The target was the bacterial oxidoreductase DsbA.

Target sequence: MTVVEFSDFQCPFCGRFYKNVEPRLLDEYVKTGKVRFVYRDFAFLGDESTWAAEAAECADEQGKFWEYHNYLFERQNGENQGAFSKVNLKSFAKAVGLEGSKFDQCFDGGKYTAEVEKDLADARALGVNATPTSFINGVKVTGAVPYESFKVSIEEALANAAKE

Starting minibinder sequence: MRPVRVRNLTEKGKEYARRKAREWGNADILDDPKLFDMFVVMVAADEKMLAMMIREGLVKESWIRSQ

Structure prediction before any mutation:
């Protein structure tokens, strides 16, 4: 089954989800083949959120979305205070081993600007109005709930799927 | 719809939010007014939670009327 997280790289509660929920979700459900974990952009906290989302899409082109995603959350530092400046986002690309000229062409050219904006609008249409917001096999869970609460929601979705 | 912020909570609502923060392992945010405000916005964004908060008198009438 699928778990989708709508997230903003500058949101401190997305950072807590990354630190406190994601490792256990990966170990107990993703690595065991029970869950597919999907990240969706919800870049709503300002320009640096949008730039970070665009940068992560450019990293995905080179097959390193998750490495870049993790690097961003490890460098999260305030909201629109320069932690995710364009200069820093390009530096981060090199740090995770991306080919810099391809990354810079993608990022400076705004290749994913329209996609990030559309994903934000689409998420709002689905009722997403805060981050993190997760859909566990289509069931919405709003906020960085404790892992044990998240696990209960996963187990309920797995049990309901088994009845079909 | 406008977000529910700390200023939109009754005193009972603020105490509920502090209790919720502790339950979620976020007791550290209680000393950071900006981060606590963001926490309230996040918790009250859940439709079922908001409905309960309104029903239990945790949100000010002024916010309810402005919707």

All structures and binding outcomes described here were predicted computationally, and none was measured experimentally.

Round 1 combined the binder mutations D28→Y, L35→R and D46→V. D28 had formed a salt bridge with target R16, while L35 and D46 had rested against target P12 and T142, respectively. The variant was predicted to bind more weakly, and the starting design remained the baseline. Its placement on DsbA was uncertain, and no single mutation could be blamed.

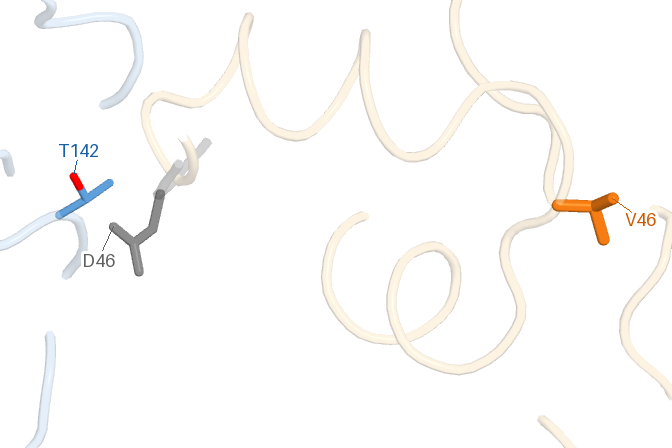
D46→V overlaid on the baseline pose near target T142, with the old side chain gray, the new one orange and the target blue. These views use one predicted model apiece and draw its polar contacts as dashes; the discussion ignores those that don't recur across predictions.

Round 2 tested N26→K in helix 2, where the asparagine had touched and hydrogen-bonded to target R16. The mutation was predicted to weaken binding and was dropped. No reliable pose emerged, but repulsion between lysine and arginine was a plausible cause.

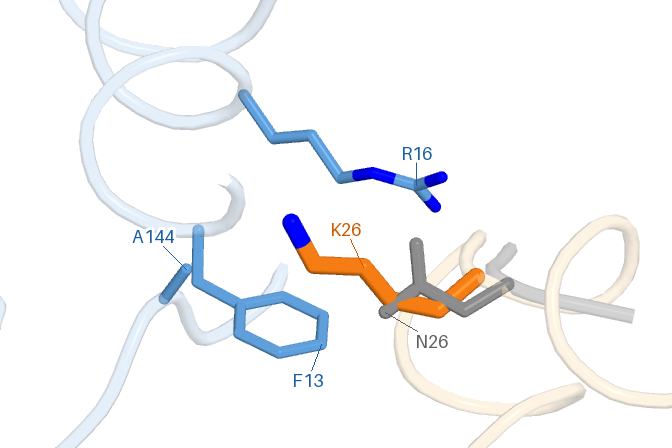
N26→K overlaid on the baseline pose, with target F13, R16 and A144.

In round 3, K20→L replaced a helix 1 lysine that had no consistent contact with DsbA. It was predicted to improve binding and entered the baseline. The leucine made no lasting contact either, so any benefit was probably indirect, perhaps through a more stable helix.

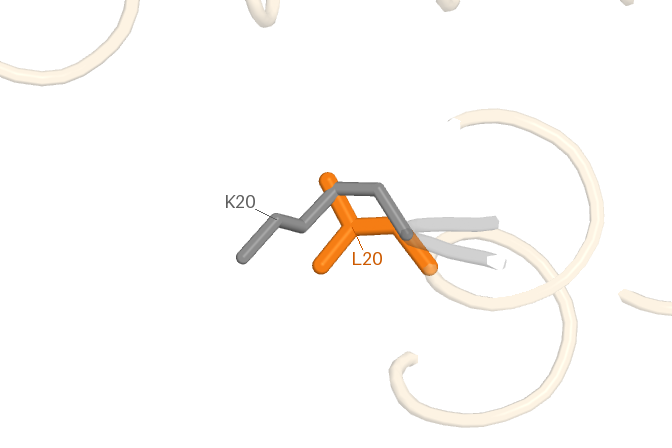
K20→L, with no target residue near enough to show.

Round 4 introduced L35→F in helix 3, at the contact with target P12. Binding was predicted to weaken sharply, so L35 was retained. The variant could not be placed reliably; the rigid ring may have been too bulky for the space leucine had filled.

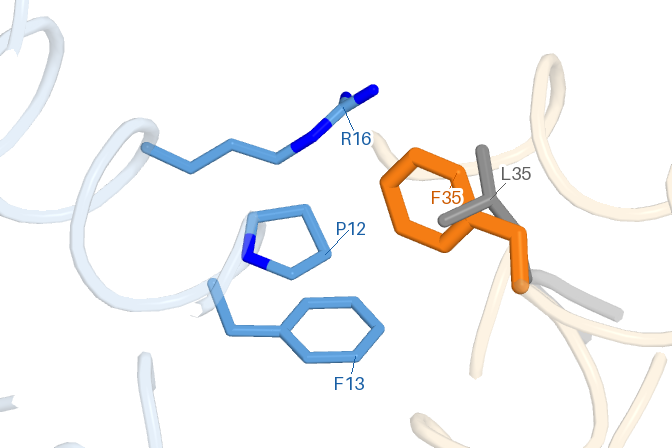
L35→F with target P12, F13 and R16.

Round 5 combined G25→Q, I29→T and L35→Y. G25 had grazed target R16, I29 had lain against target F13, and L35 had met target P12. The set was predicted to impair binding severely and was discarded. Its pose was uncertain, although adding polar groups at two hydrophobic contacts could have contributed.

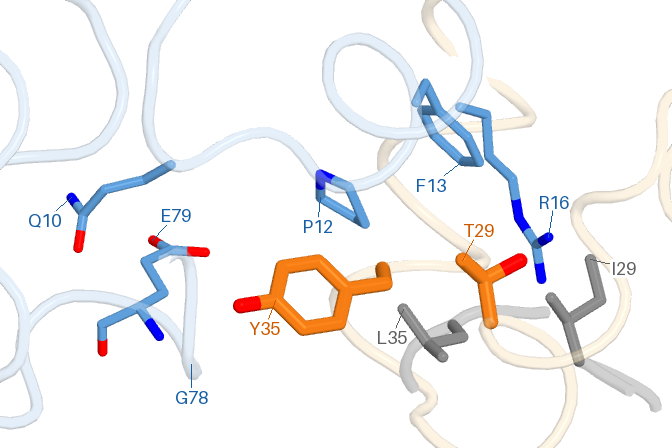
L35→Y and I29→T, with target residues including P12, F13 and R16.

Round 6 brought together L35→F, F39→I and D46→E, at contacts with target P12, F13 and T142, respectively. This design was predicted to bind far more weakly, leaving the baseline unchanged. It had no dependable pose. Because L35→F had been damaging alone, the effects of the other two mutations remained unclear.

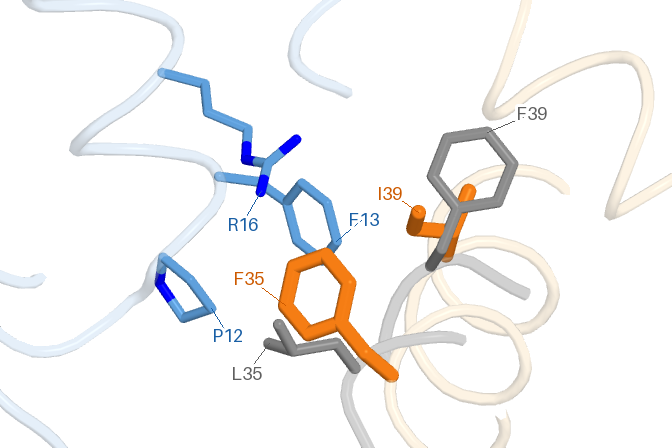
L35→F and F39→I overlaid on the baseline pose, with target P12, F13 and R16.

Round 7 applied E23→W, W24→L and N26→Y. E23 had brushed target P146, W24 had covered target A144, V145 and P146, and N26 had hydrogen-bonded to target R16. The mutations were predicted to weaken binding greatly and were not kept. The new contacts were uncertain, but losing the broad tryptophan ring was one possible cause.

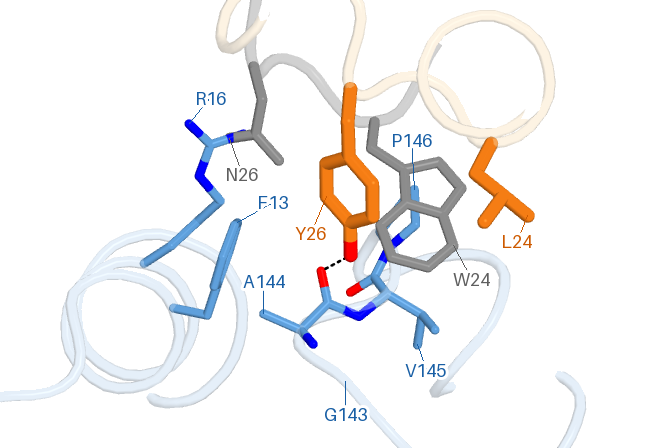
N26→Y and W24→L, with target F13, R16 and G143 to P146.

In round 8, N26→H alone replaced the asparagine that hydrogen-bonded to target R16. The variant was predicted to bind much more tightly and became the baseline. H26 preserved the packing and hydrogen bond with R16, while adding contact with target F13 and a hydrogen bond to the target's A144 backbone. Elsewhere, binder M42 reached target A130, binder A45 met target N129, and binder D46 hydrogen-bonded to target T142. Histidine probably suited this site because its flat ring offers both a packing surface and two hydrogen-bonding nitrogens.

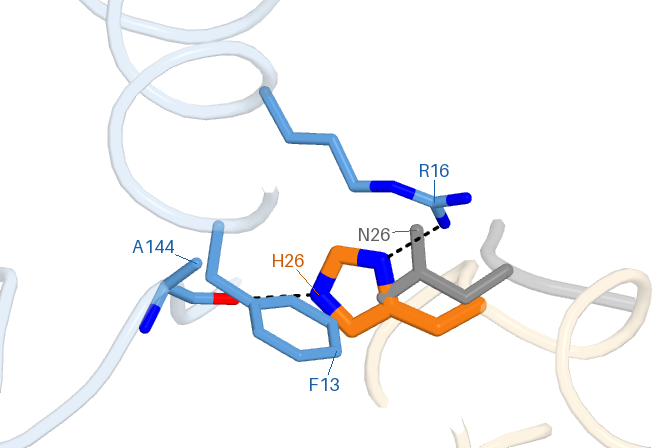
N26→H with target F13, R16 and A144.

Round 9 tested W24→R in helix 1, where tryptophan now spanned the target loop from G143 to P146. This was predicted to impair binding heavily, and W24 stayed. No trustworthy pose was obtained; a flexible, charged chain was presumably a poor match for this largely nonpolar loop.

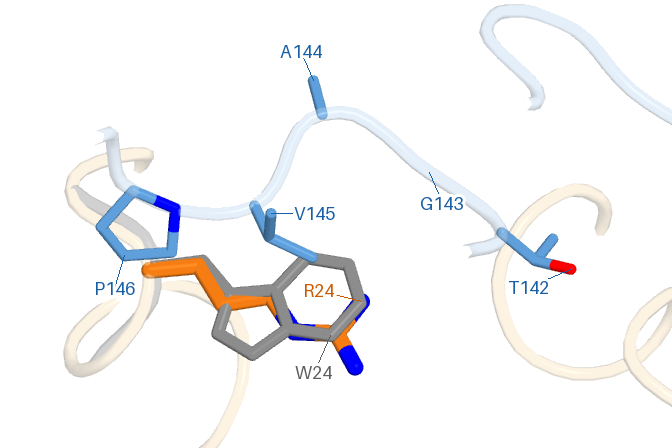
W24→R overlaid on the baseline pose, with target T142 to P146.

Round 10 made D28→Q in helix 2, at the salt bridge with target R16. The mutation was predicted to weaken binding substantially and was rejected. Q28 only skimmed R16, although the backbone of binder G25 gained a hydrogen bond to that arginine. The neutral bond apparently could not replace the charge pair.

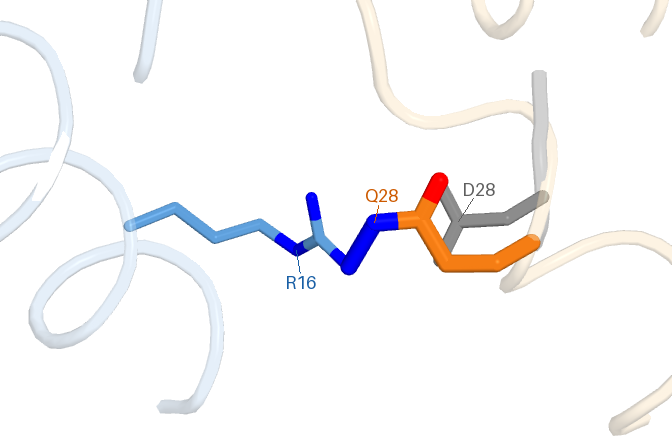
D28→Q with target R16.

In round 11, W24→Y exchanged the aromatic group lying across target G143 to P146. The design was predicted to bind much more weakly and was set aside. Y24 still touched target V145 and P146 but lost G143 and A144, suggesting that a single ring covered too little of the loop.

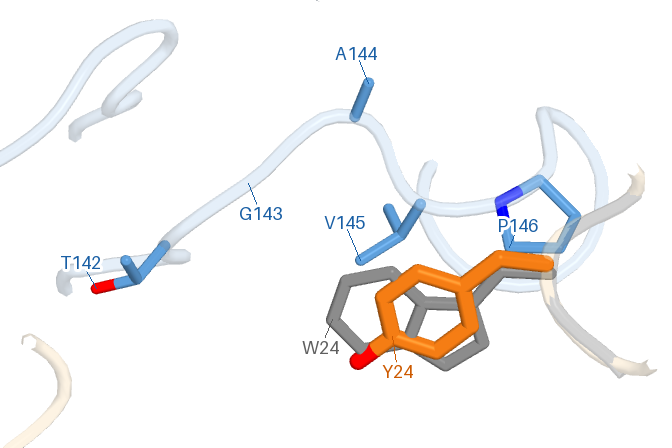
W24→Y with target T142 to P146.

Round 12 introduced D46→L at a binder loop residue that had touched and hydrogen-bonded to target T142. It was predicted to impair binding greatly, so D46 remained. The pose was unresolved, but leucine's side chain cannot form that hydrogen bond, which may explain the loss.

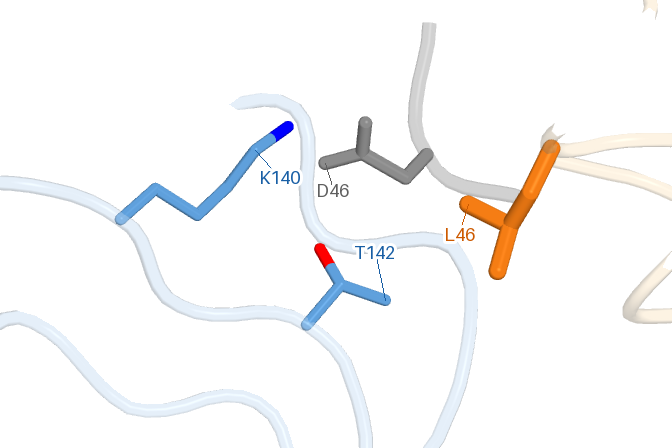
D46→L overlaid on the baseline pose, with target K140 and T142.

Round 13 combined E23→L, F39→L and A45→H. E23 had made marginal contact with target P146, while F39 and A45 had sat against target F13 and N129. Together they were predicted to weaken binding severely, and the baseline stood. With three mutations and no reliable pose, the cause could not be assigned.

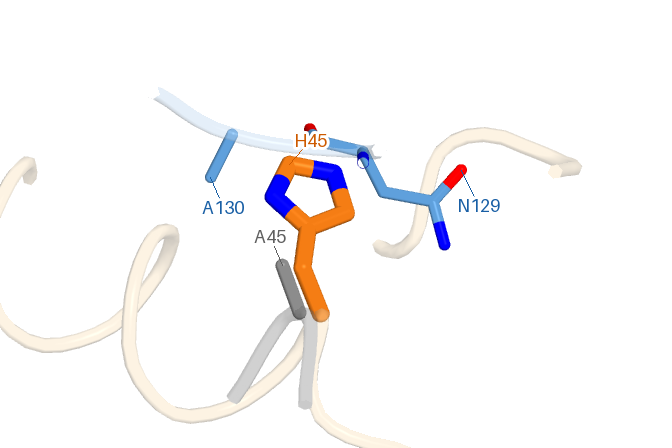
A45→H overlaid on the baseline pose, with target N129 and A130.

Round 14 tested F39→L alone, at the helix 3 contact with target F13. The variant was predicted to bind more weakly and was not adopted. L39 still met F13, but probably offered less surface than an aromatic ring. The larger loss in round 13 suggested that at least one of its other mutations had also contributed.

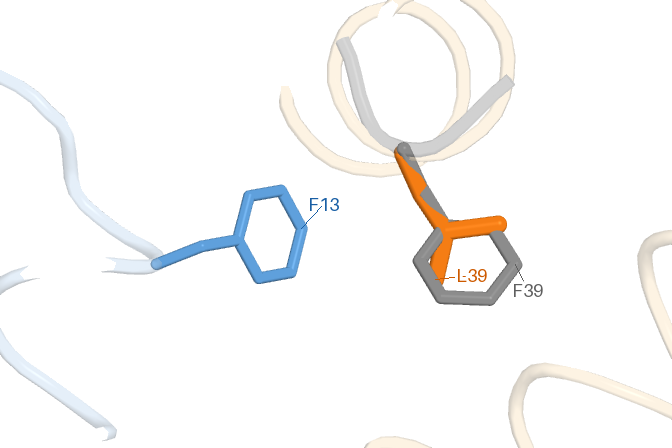
F39→L with target F13.

Round 15 comprised E23→F, M38→W and D46→M. E23 had lightly touched target P146, M38 had leaned on target P12, and D46 had hydrogen-bonded to target T142. Binding was predicted to weaken drastically, and none was carried forward. The placement was uncertain; crowding near P12 and loss of the hydrogen bond were both possible causes.

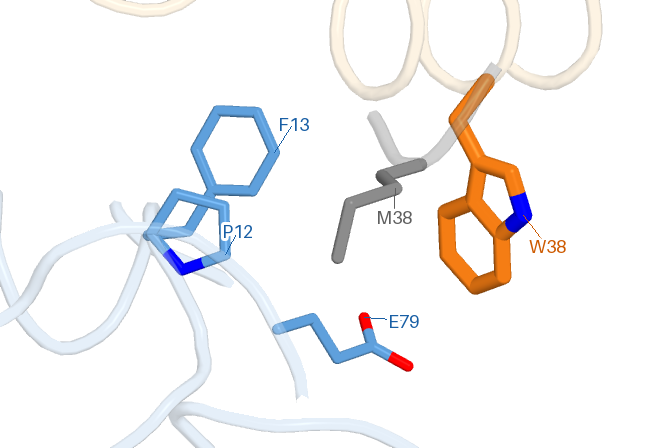
M38→W overlaid on the baseline pose, with target P12, F13 and E79.

In round 16, H26→D replaced the histidine linking target F13, R16 and the A144 backbone. The mutation was predicted to impair binding sharply, so H26 was kept. D26 formed a salt bridge with R16 but lost F13 and A144, and binder A45 lost target N129. The added charge pair seemed to be worth less than histidine's wider set of contacts.

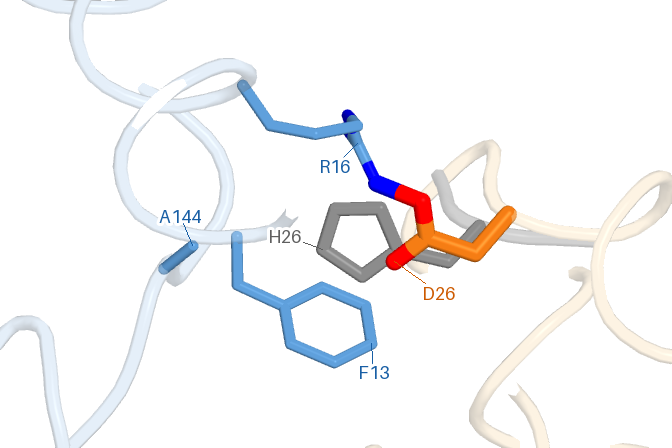
H26→D with target F13, R16 and A144.

Round 17 combined R7→S and N8→D in a binder loop with A44→S in helix 3. None of the original residues had consistently touched DsbA. The set was predicted to strengthen binding greatly and joined the baseline. The new residues also lacked steady contacts, and binder M42 lost target A130, so the contacts did not explain the gain. Altered charge or local conformation may have mattered, but no mutation could be credited individually.

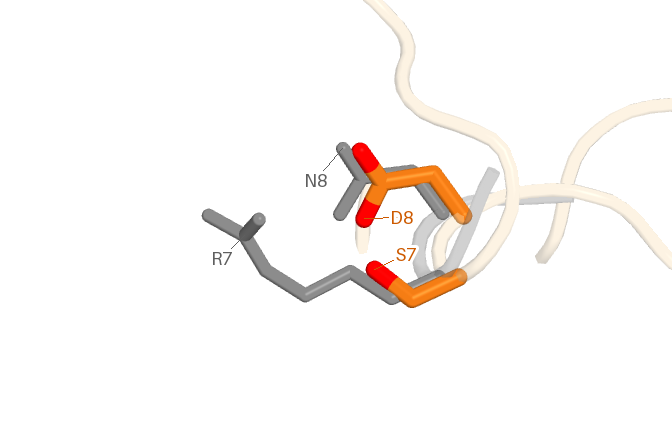
R7→S and N8→D, with no target residue near enough to show.

Round 18 made M42→E in helix 3, where methionine had lain against target F13 and G143. This variant was predicted to bind far more weakly and was discarded. E42 nevertheless kept both contacts, reached target A130 and hydrogen-bonded to the target's A144 backbone. The cost of removing a carboxylate from water probably outweighed those additions.

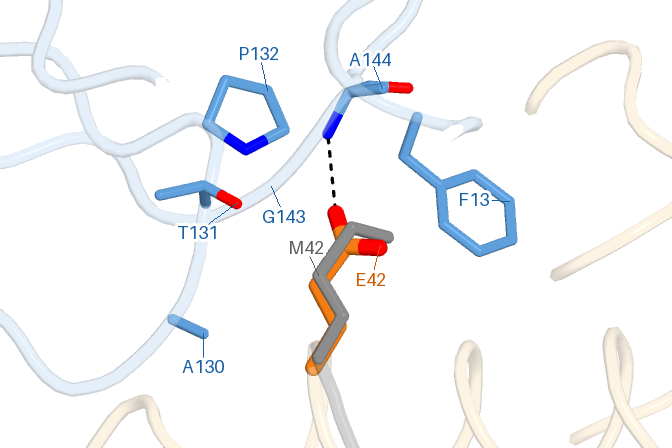
M42→E with target residues including F13, A130, G143 and A144.

Round 19 tested H26→F, replacing the ring that touched target F13 and hydrogen-bonded to target R16 and A144. It was predicted to weaken binding, and H26 remained. F26 touched all three residues but formed no hydrogen bonds. Binder W24 also lost target G143, binder A45 lost target N129, and binder D46 lost its hydrogen bond to target T142. Ring packing thus appeared to supply only part of histidine's benefit.

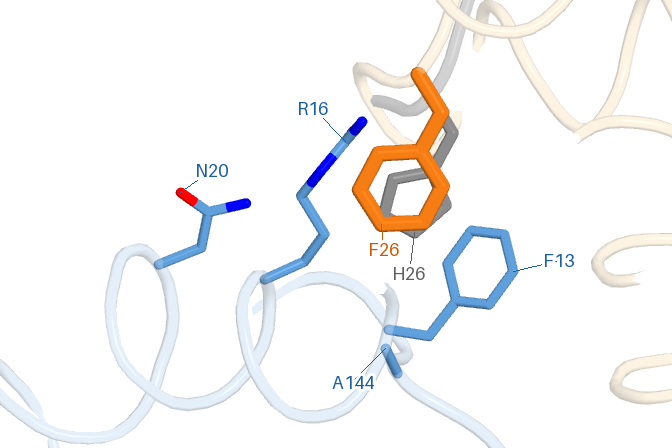
H26→F with target F13, R16, N20 and A144.

The best design overall came from round 17. It carried R7→S, N8→D, K20→L, N26→H and A44→S, had a confidently modelled interface, and was predicted to bind much more tightly than the starting design.

Final sequence: MRPVRVSDLTEKGKEYARRLAREWGHADILDDPKLFDMFVVMVSADEKMLAMMIREGLVKESWIRSQ

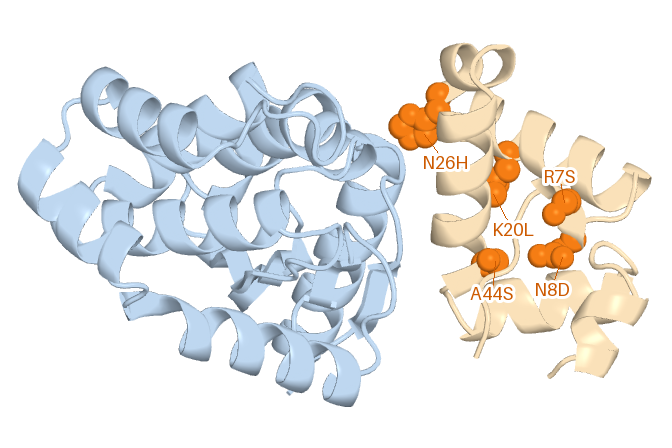
The final complex, with DsbA pale blue, the binder pale orange and side chains that differ from the start as orange spheres.

The predictions favored a binder that engaged both the target's helical P12, F13 and R16 patch and its loop from G143 to P146. Histidine at binder position 26 joined the two through packing and hydrogen bonds, tryptophan at 24 covered the loop, and aspartate at 28 paired with R16. Hydrophobic binder residues supported these contacts, with L35 and M38 against target P12, and I29, F39 and M42 against target F13, although I29 and M38 were never varied alone. Binder D46 supplied a hydrogen bond to target T142. Away from the interface, L20 and the combination of S7, D8 and S44 were favored in the binder.

The predictions argued against smaller or charged replacements at binder position 24, losing either the ring or the hydrogen bonds at 26, and neutralizing 28. They also disfavored an aromatic ring at 35, an aliphatic chain at 39, a negative charge at 42 and a hydrophobic side chain at 46.